Student: Let's begin with the surface this binder covers. The target is the DUF177 domain-containing protein from Boudabousia liubingyangii, possibly just one domain of it, and the binder is a 76-residue minibinder.
Target sequence: MLIPIAQILREPQVPHDLELDLDVTEDWRTEYAHFVPGIYPLDLTVTASDGGVLVHAQTELDYQAECSRCVTEFEVPVEIELSEYYTTEARVAAALEEGDEDAENWPTHNGESFDLLPRLREEAILALPLLPLCEPDCEGLCADCGEPYRDLPEDHEHEVLDPRMAALKDFFKDSES
Starting binder sequence: DNEEIVIMYKKIQKVIKAIRDFLKESKDEEEKKKLFKQNNKLRKILKIIKEEGKISEKSKKIVKNAIKSLKELKDQ

Computed backbone of the complex, before any changes:
């Protein structure tokens, strides 16, 4: 997603607001969660500063995950914000010469454009929770029946059954013993 | 791996959000450079937590120093 900045670089300290379409693809995912592919509105502000560009991006993406407590699949929105500074290859090289090893990972522009997508996708991935929950107060599953507590009445109880007899429960239709 | 690491991950996310808020309002180029360096370090810590499920004592100190630095900026 290349953002043209040649004119922006000629206007230091002037913010430029852009409204763009973000194409979220299938690879916006982790092992446990993924963003729903599609086109999302993206707000972008680009300001030239000190030979680079300060970039602020904001969007709201939908993600799907499996709840870590009740294993229910759910889909919720998450706000994605990025603030980044795109410098030049010359400054990266100078910083590396001075022993700043972090400079290897600084994003850069080439005087004409920068690519927003690598940093924005990374920020989105980092915004996903380590432990997805379908709701903040999820109680999880009942250990006896395997059902989510939210789907059970507060007064539900379980018979203590002999495991050897559990398979026969369906044959006992009346409340005999 | 445990509740401590989940709490720490959320804490780092909040620190990164605060850094973004300072960057939006800052007009000081040296302040911006320091804030971006802190942001990069904190993002690396988040990646390590996601990949390994743990955080080193060195990384915890980086988070504490970032919070202290932000408190000093707020008091200006």
């Amino acid at each position: 997603m290349l953002i043209p900045i040649a004119q922006i670089l000629r206007e230091p300290q002037v913010p430029h607001d852009l409204e763009l379409d973000l194409d979220v693809t299938e690879d916006w995912r982790t092992e446990y969660a993924h963003f729903v592919p599609g086109i999302y509105p993206l707000d972008l502000t680009v300001t030239a500063s000190d030979g680079g560009v300060l970039v602020h991006a904001q969007t709201e993406l939908d993600y799907q995950a499996e709840c870590s407590r009740c294993v229910t699949e759910f889909e919720v929105p998450v706000e994605i914000e990025l603030s980044e500074y795109y410098t030049t290859e010359a400054r990266v090289a100078a910083a590396l010469e001075e022993g700043d090893e972090d400079a290897e990972n600084w994003p850069t522009h080439n005087g004409e454009s920068f690519d927003l997508l690598p940093r924005l996708r990374e920020e989105a991935i980092l915004a996903l929770p380590l432990l997805p929950l379908c709701e903040p107060d999820c109680e999880g599953l009942c250990a006896d029946c395997g059902e989510p507590y939210r789907d059970l009445p507060e007064d539900h109880e379980h018979e203590v059954l002999d495991p050897r007899m559990a398979a026969l429960k369906d044959f006992f239709k009346d409340s005999e013993s | 791996d445990n509740e401590e690491i989940v709490i720490m991950y959320k804490k780092i996310q909040k620190v990164i959000k605060a850094i973004r808020d300072f960057l939006k309002e800052s007009k000081d180029e040296e302040e911006k450079k320091k804030l971006f360096k802190q942001n990069n370090k904190l993002r690396k810590i988040l990646k390590i937590i996601k990949e390994e499920g743990k955080i080193s004592e060195k990384s915890k100190k980086i988070v504490k120093n970032a919070i202290k630095s932000l408190k000093e900026l707020k008091d200006q």
What does the binder sit against?

Tutor: It covers three neighbouring patches of the target. One is a helix from Arg119 to Ala127, acidic at Glu122 and Glu123 and greasy at Leu126. Next comes a loop, Leu128 to Leu131, also greasy. The third is a set of strands with Leu54, His56 and the stretch Glu81 to Tyr85. The binder's first two helices do the work. On helix 1, Tyr9 and Gln13 hydrogen-bond to the backbone of the target's Leu126, while Arg20 and Lys24 pair with Glu81. On helix 2, Phe36 packs on Leu54, Glu84 and Tyr85, Arg43 pairs with Glu84, Glu122 and Glu123, and Lys47 and Lys50 lie along the helix and loop. Keep in mind that these structures, and the direction of every binding change, come from computation; no measurement has confirmed them.

Student: The starting design is the first baseline, then. Does putting glutamate in place of Ser69 and asparagine in place of Asp75 hurt the binder's binding?

Tutor: No, predicted binding is essentially unchanged, so the baseline stays. Both positions are on helix 3, and neither has a steady contact with the target before or after. A swap of charge out there probably has little on the target to act on.

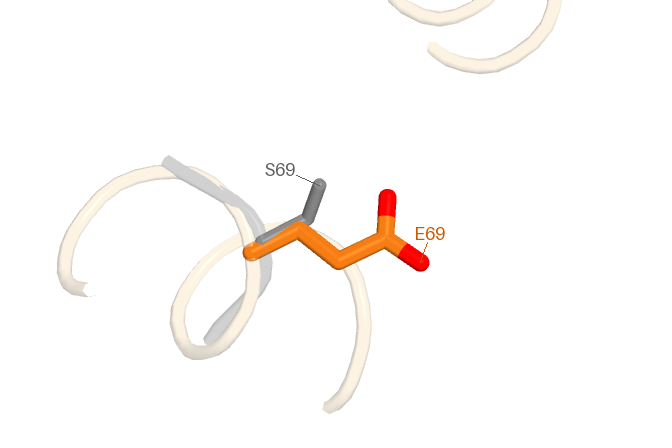
Close-up of glutamate in place of Ser69, with the old side chain gray and the new one orange; no target residue is close enough to be drawn. Throughout, dashed lines are the polar contacts of just the one model drawn; the text counts only contacts that most of the models share.

Student: Moving to helix 1, what would you expect from tryptophan in place of Tyr9 together with serine in place of Gln13?

Tutor: Expect much weaker binding, according to the prediction; the baseline stays. Tyr9 packs on the target's Leu130 and hydrogen-bonds to the backbone of Leu126. Trp9 packs on both leucines but loses that hydrogen bond. Ser13 makes no steady contact, whereas Gln13 also bonds to the Leu126 backbone. Serine is probably too short to replace glutamine, though the trial can't divide the loss between the two mutations.

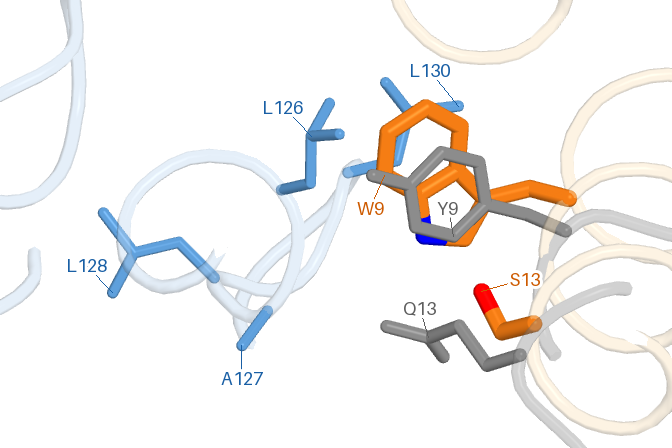
Close-up of tryptophan in place of Tyr9 and serine in place of Gln13, with the target's Leu126, Ala127, Leu128 and Leu130.

Student: Now helix 2: glutamine in place of Arg43 and leucine in place of Lys47. Does the binder attach to the target better than before?

Tutor: No, it is predicted to attach far less well, and the baseline stays. Arg43 has salt bridges to Glu84, Glu122 and Glu123; Gln43 keeps only hydrogen bonds, to Arg119 and Glu123, plus its packing on Leu126. Leu47 still packs on Glu122 and Leu126 but gives up the salt bridge to Glu122. The likely reason is that two positive charges vanish in front of an acidic patch.

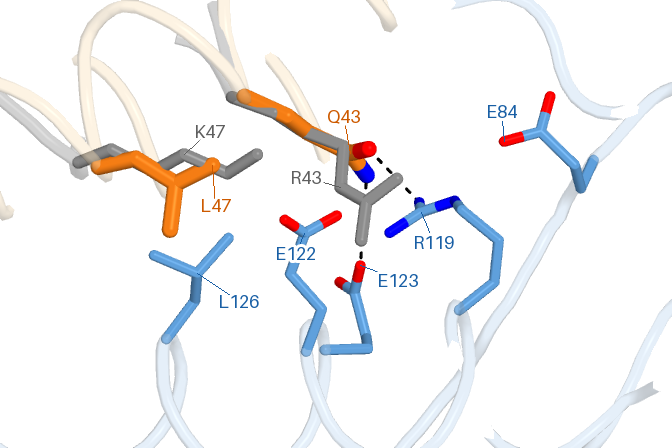
Close-up of glutamine in place of Arg43 and leucine in place of Lys47, with the target's Glu84, Arg119, Glu122, Glu123 and Leu126.

Student: Is valine in place of Tyr9, with tyrosine in place of Phe36, likely to hurt the interaction?

Tutor: Yes, the prediction is that it hurts, plainly though not as badly as the previous pair. The baseline stays. Val9 still packs on Leu130 but can't make the hydrogen bond to the Leu126 backbone, because its side chain has no polar group. Tyr36 keeps all of Phe36's contacts and adds Ser83, so its contacts alone don't show a fault.

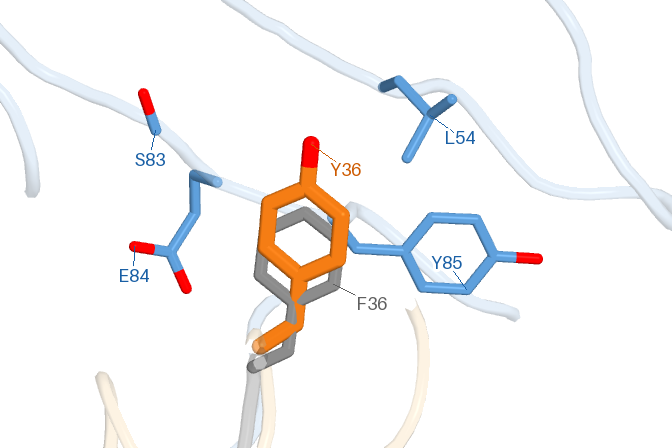
Close-up of tyrosine in place of Phe36, with the target's Leu54, Ser83, Glu84 and Tyr85.

Student: And a charge at that position: does glutamate in place of Phe36, with methionine in place of Lys44, hurt binding?

Tutor: Yes, it hurts predicted binding badly, so the baseline stays. The model can't place this variant reliably, which leaves no new contacts to read. Before the change, Phe36 packs against Leu54, Glu84 and Tyr85, and Lys44 pairs with the target's Asp102. A negative side chain beside Glu84 is probably unwelcome, and the lysine's charge is lost as well.

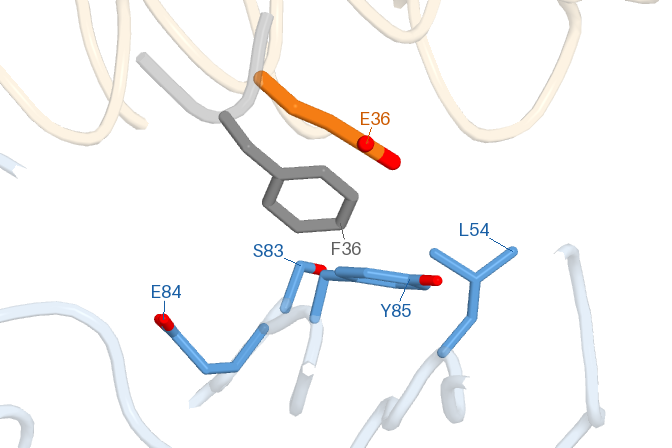
Close-up of glutamate in place of Phe36, with the target's Leu54, Ser83, Glu84 and Tyr85.

Student: What would you expect if serine replaced Arg20 and histidine replaced Leu46?

Tutor: Expect far weaker binding, by the prediction; the baseline stays. Arg20 on helix 1 bridges to Glu81 and Glu123, hydrogen-bonds to the backbone of Glu81 and packs along the strand. Ser20 only grazes Ser83. His46 still packs on Leu126, as Leu46 does. Serine is short and uncharged, which plausibly accounts for the lost contacts at position 20.

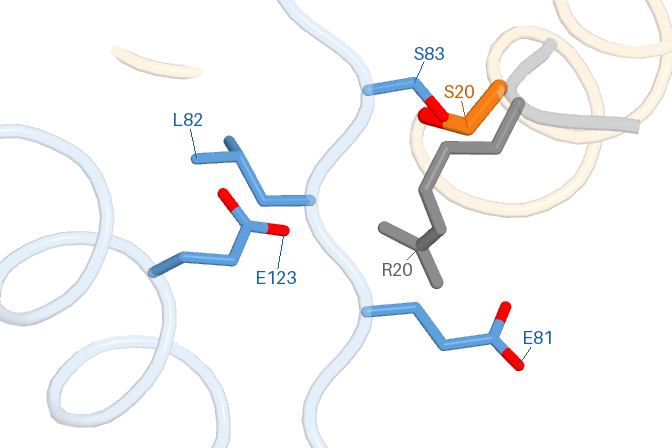
Close-up of serine in place of Arg20, with the target's Glu81, Leu82, Ser83 and Glu123.

Student: Back on helix 2, take glutamine in place of Arg43 again, this time with glutamate in place of Lys50. Is the binder better attached than before?

Tutor: No, the model has it attached far less well, and the baseline stays. Again there is no trustworthy placement, so the new contacts are unknown. What is at stake is Arg43's set of salt bridges, plus Lys50's packing on Leu126 and Leu130 and its hydrogen bond to the Leu128 backbone. Losing arginine's charge near the acidic patch is a likely part of the cost, but the share due to Glu50 can't be separated.

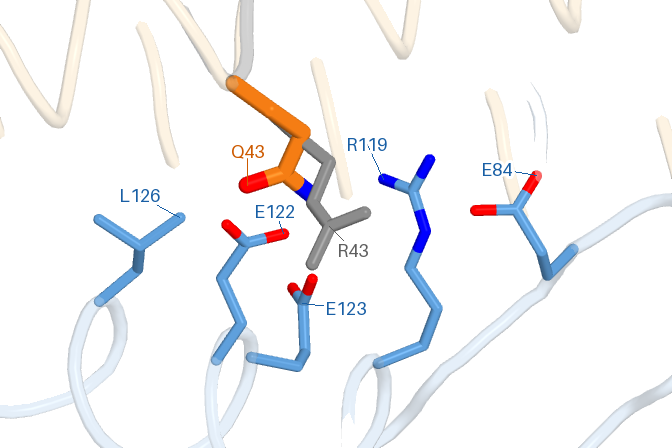
Close-up of glutamine in place of Arg43, the variant laid onto the earlier design's pose, with the target's Glu84, Arg119, Glu122, Glu123 and Leu126.

Student: Is leucine in place of Ile5, along with histidine in place of Asn40, likely to hurt the interaction?

Tutor: No, it is predicted to help. Leu5 and His40 are carried forward as the new baseline. Leu5 merely brushes Leu130, just as Ile5 did. The clearer change is at position 40 on helix 2: Asn40 made only faint contacts, while His40 hydrogen-bonds to Glu84 and packs on Glu84 and Trp106. A larger, aromatic and still polar side chain probably suits that spot, though the two mutations were not tested apart.

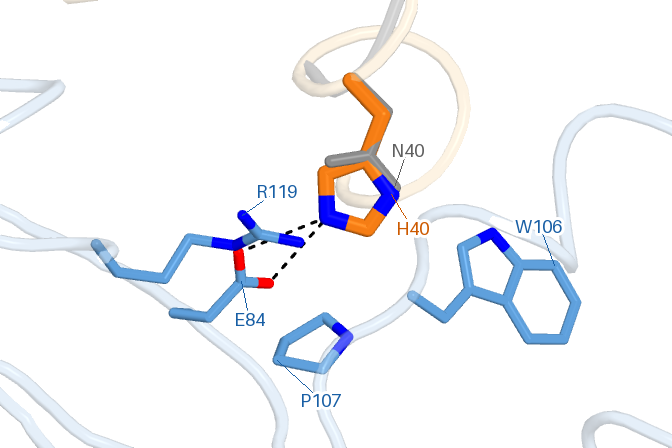
Close-up of histidine in place of Asn40, with the target's Glu84, Trp106, Pro107 and Arg119.

Student: On this new baseline, does isoleucine in place of Glu29 with histidine in place of Asn39 hurt binding?

Tutor: No, predicted binding is about the same, so the baseline is kept. Ile29 loses Glu29's hydrogen bond to Ser49 and barely meets it. His39 touches Ser83 as lightly as Asn39 does. Elsewhere, Lys33 and Lys37 lose salt bridges to Asp50 and Asp100, while Lys17 gains one to Glu81. These gains and losses may roughly cancel.

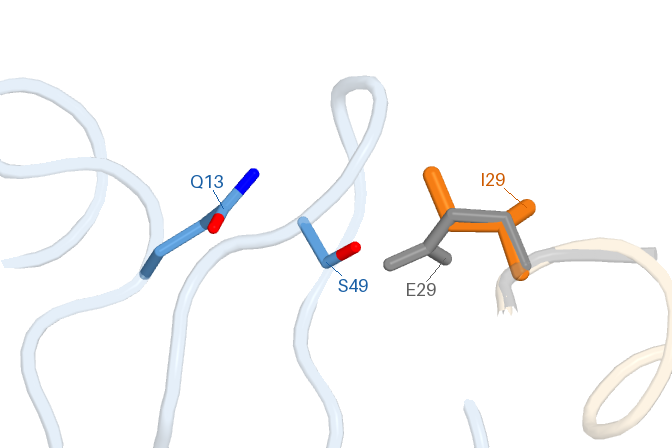
Close-up of isoleucine in place of Glu29, with the target's Gln13 and Ser49.

Student: What would you expect from methionine in place of Arg20 and isoleucine in place of Leu46?

Tutor: Expect much weaker binding, the prediction says; the baseline stays. Met20 is long enough to pack on Glu81, Ser83 and Glu123, yet it loses the salt bridge to Glu123 and the hydrogen bond to the Glu81 backbone. Ile46 still packs on Leu126. Length without charge seems not to be enough at position 20, where the surroundings are acidic.

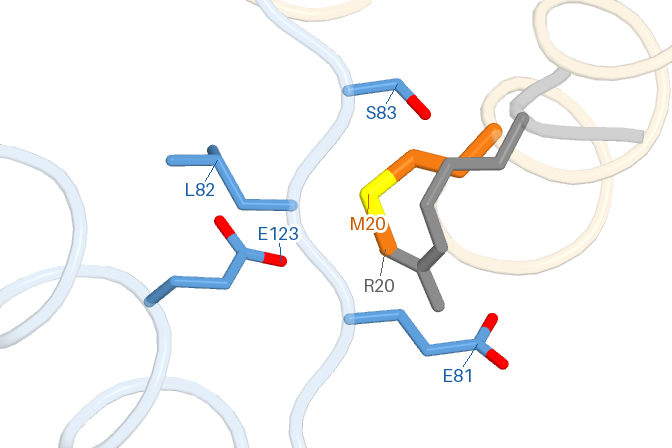
Close-up of methionine in place of Arg20, with the target's Glu81, Leu82, Ser83 and Glu123.

Student: Near the start of helix 1, phenylalanine goes in place of Val6, and on helix 2 asparagine goes in place of Ile49. Does the binder attach better?

Tutor: No, far less well in the prediction, and the baseline stays. No dependable pose comes out, so the new contacts can't be described. In the baseline, Val6 packs on Leu131 and Ile49 on Leu130. Asparagine is a polar replacement beside a greasy loop, and phenylalanine may be too bulky; either could contribute.

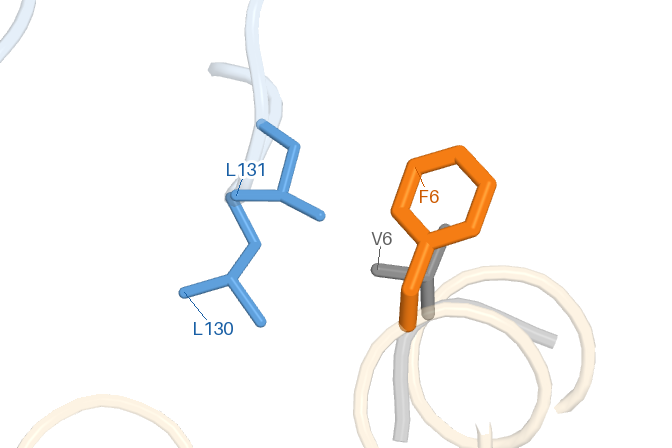
Close-up of phenylalanine in place of Val6, with the target's Leu130 and Leu131.

Student: Then try a small residue there: is alanine in place of Val6, with leucine in place of Asn39, likely to hurt the interaction?

Tutor: No, it should help, by the prediction, and Ala6 and Leu39 join the baseline. Ala6 packs on both Leu130 and Leu131, and Leu39 packs on Ser83, which Asn39 barely touched. Leu5 now packs on Leu130, and Glu3 and Lys17 gain salt bridges to Arg69 and Glu81. Some lysine contacts at the edge are lost. Perhaps the smaller alanine lets helix 1 settle closer to the loop, but Leu39 may deserve part of the credit.

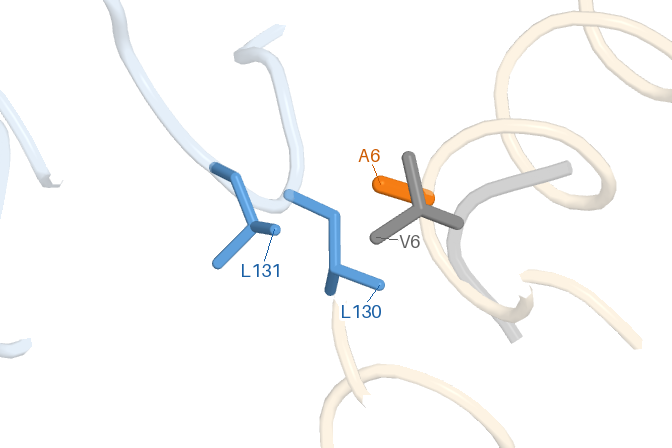
Close-up of alanine in place of Val6, with the target's Leu130 and Leu131.

Student: With those in place, does arginine for Lys47 plus tyrosine for Ile49 hurt binding?

Tutor: Yes, predicted binding is plainly worse, and the baseline stays. Arg47 keeps the salt bridge to Glu122 but no longer packs on Leu126. Tyr49 has no steady contact, where Ile49 packs on Leu130, and Leu5 and Ala6 lose their hold on Leu130 too. Tyrosine's larger, more polar side chain probably fits less well beside the loop.

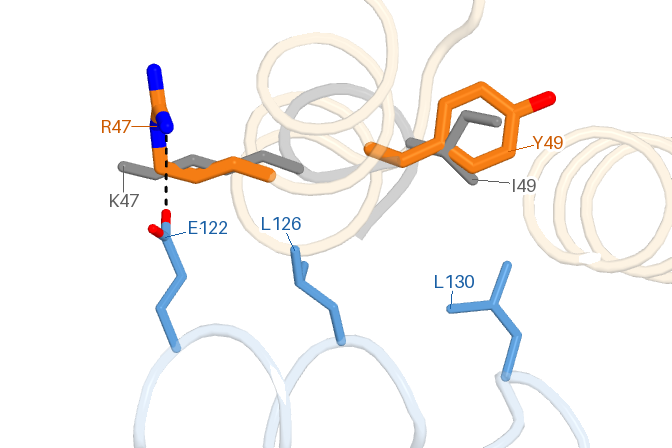
Close-up of arginine in place of Lys47 and tyrosine in place of Ile49, with the target's Glu122, Leu126 and Leu130.

Student: What would you expect if tyrosine replaced Phe36 again, now with valine in place of Leu46?

Tutor: Expect weaker binding, as predicted; the baseline stays. Tyr36 holds on to Leu54, Ser83 and Glu84 but loses Tyr85. Val46 still packs on Leu126, though Arg43 no longer does, and Gln13 loses a hydrogen bond to the Ala127 backbone. Tyrosine's extra hydroxyl may be a poor match for this partly greasy pocket, which would also fit the earlier result.

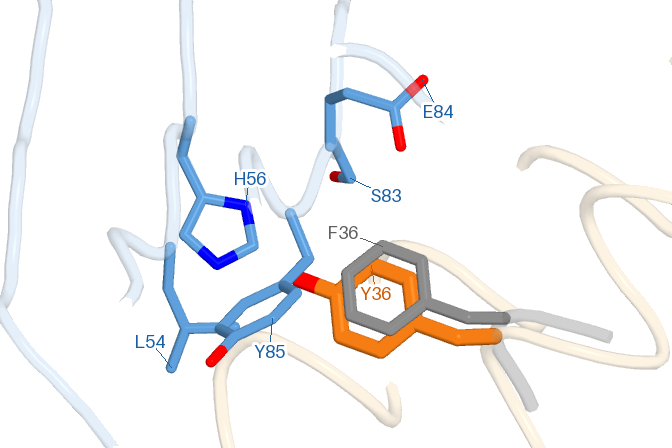
Close-up of tyrosine in place of Phe36, with the target's Leu54, His56, Ser83, Glu84 and Tyr85.

Student: Suppose tryptophan replaces Tyr9 and tyrosine replaces Leu46. Does the binder attach better than before?

Tutor: No, it attaches far less well in the prediction, so the baseline stays. Trp9 still packs on Leu130, but its hydrogen bond shifts from the Leu126 backbone to that of Leu128. Tyr46 keeps packing on Leu126. Leu5 and Leu39 lose their packing. Tryptophan's extra bulk may disturb the fit, though Tyr46 could share the blame.

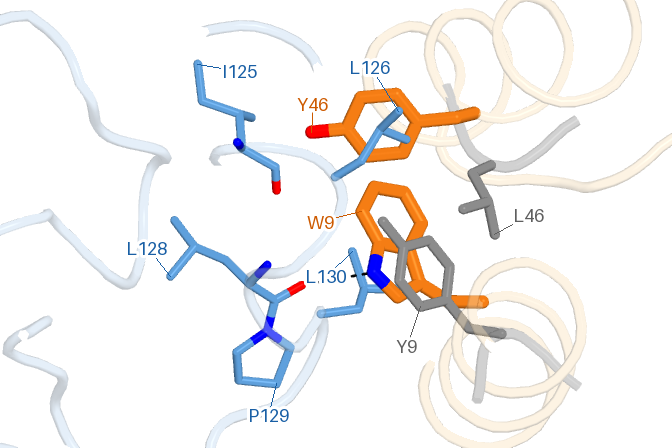
Close-up of tryptophan in place of Tyr9 and tyrosine in place of Leu46, with the target's Ile125, Leu126, Leu128, Pro129 and Leu130.

Student: Is tryptophan in place of Tyr9, this time with tyrosine in place of Arg43, likely to hurt the interaction?

Tutor: Yes, the prediction is a large loss, and the baseline stays. Trp9 packs on Leu126 and Leu130 and bonds to the Leu128 backbone, so it is hardly short of contacts. Tyr43 keeps a hydrogen bond to Glu123 but loses the salt bridge and the packing on Leu126. Being neutral, tyrosine probably can't stand in for arginine here.

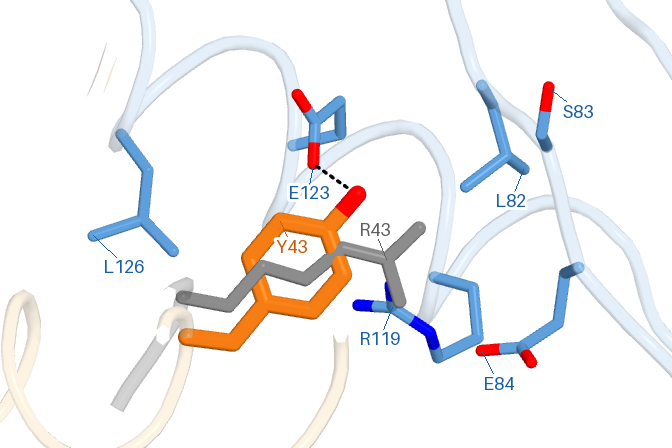
Close-up of tyrosine in place of Arg43, with the target's Leu82, Ser83, Glu84, Arg119, Glu123 and Leu126.

Student: So which design comes out on top?

Tutor: The baseline with Leu5, Ala6, Leu39 and His40, which is predicted to bind better than the starting design.
Final binder sequence: DNEELAIMYKKIQKVIKAIRDFLKESKDEEEKKKLFKQLHKLRKILKIIKEEGKISEKSKKIVKNAIKSLKELKDQ

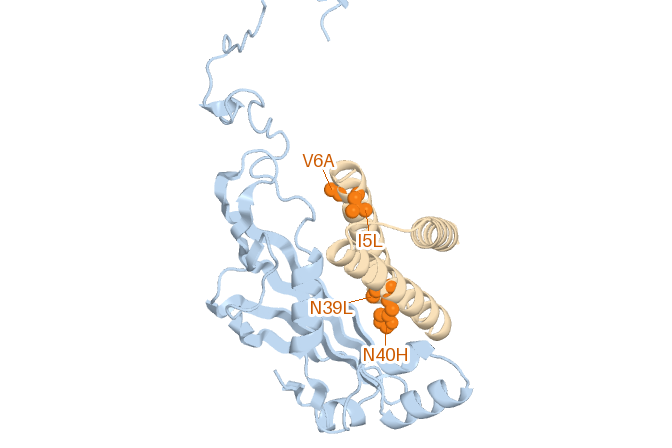
The whole final complex, target pale blue and binder pale orange, with the side chains that differ from the start as orange spheres.

Student: What does this target want from a binder, then?

Tutor: The predictions favor positive charge facing the acidic residues. Arg20 should stay arginine, since serine and methionine both came with large losses, and so should Arg43, where glutamine and tyrosine did. Lys47 seems best as lysine, which both pairs with Glu122 and packs on Leu126.

Against the leucine-rich loop, they favor modest greasy side chains: Ala6 rather than phenylalanine, and Ile49 rather than asparagine or tyrosine. Tyr9 looks best left alone, as valine and tryptophan both sat in losing pairs. Phe36 suits the patch around Leu54 and Tyr85; avoid a negative charge there, and expect no gain from tyrosine. On helix 2, Leu39 and His40 appear useful additions near Ser83 and Glu84.

Some doubt remains, because every trial paired two mutations. Leu46 is the clearest case: every replacement kept its packing on Leu126 yet came in a losing pair, so its own importance is unsettled. The same caution covers Gln13, Lys44 and Lys50, each changed only once. Positions 69 and 75, away from the target, offer little to gain.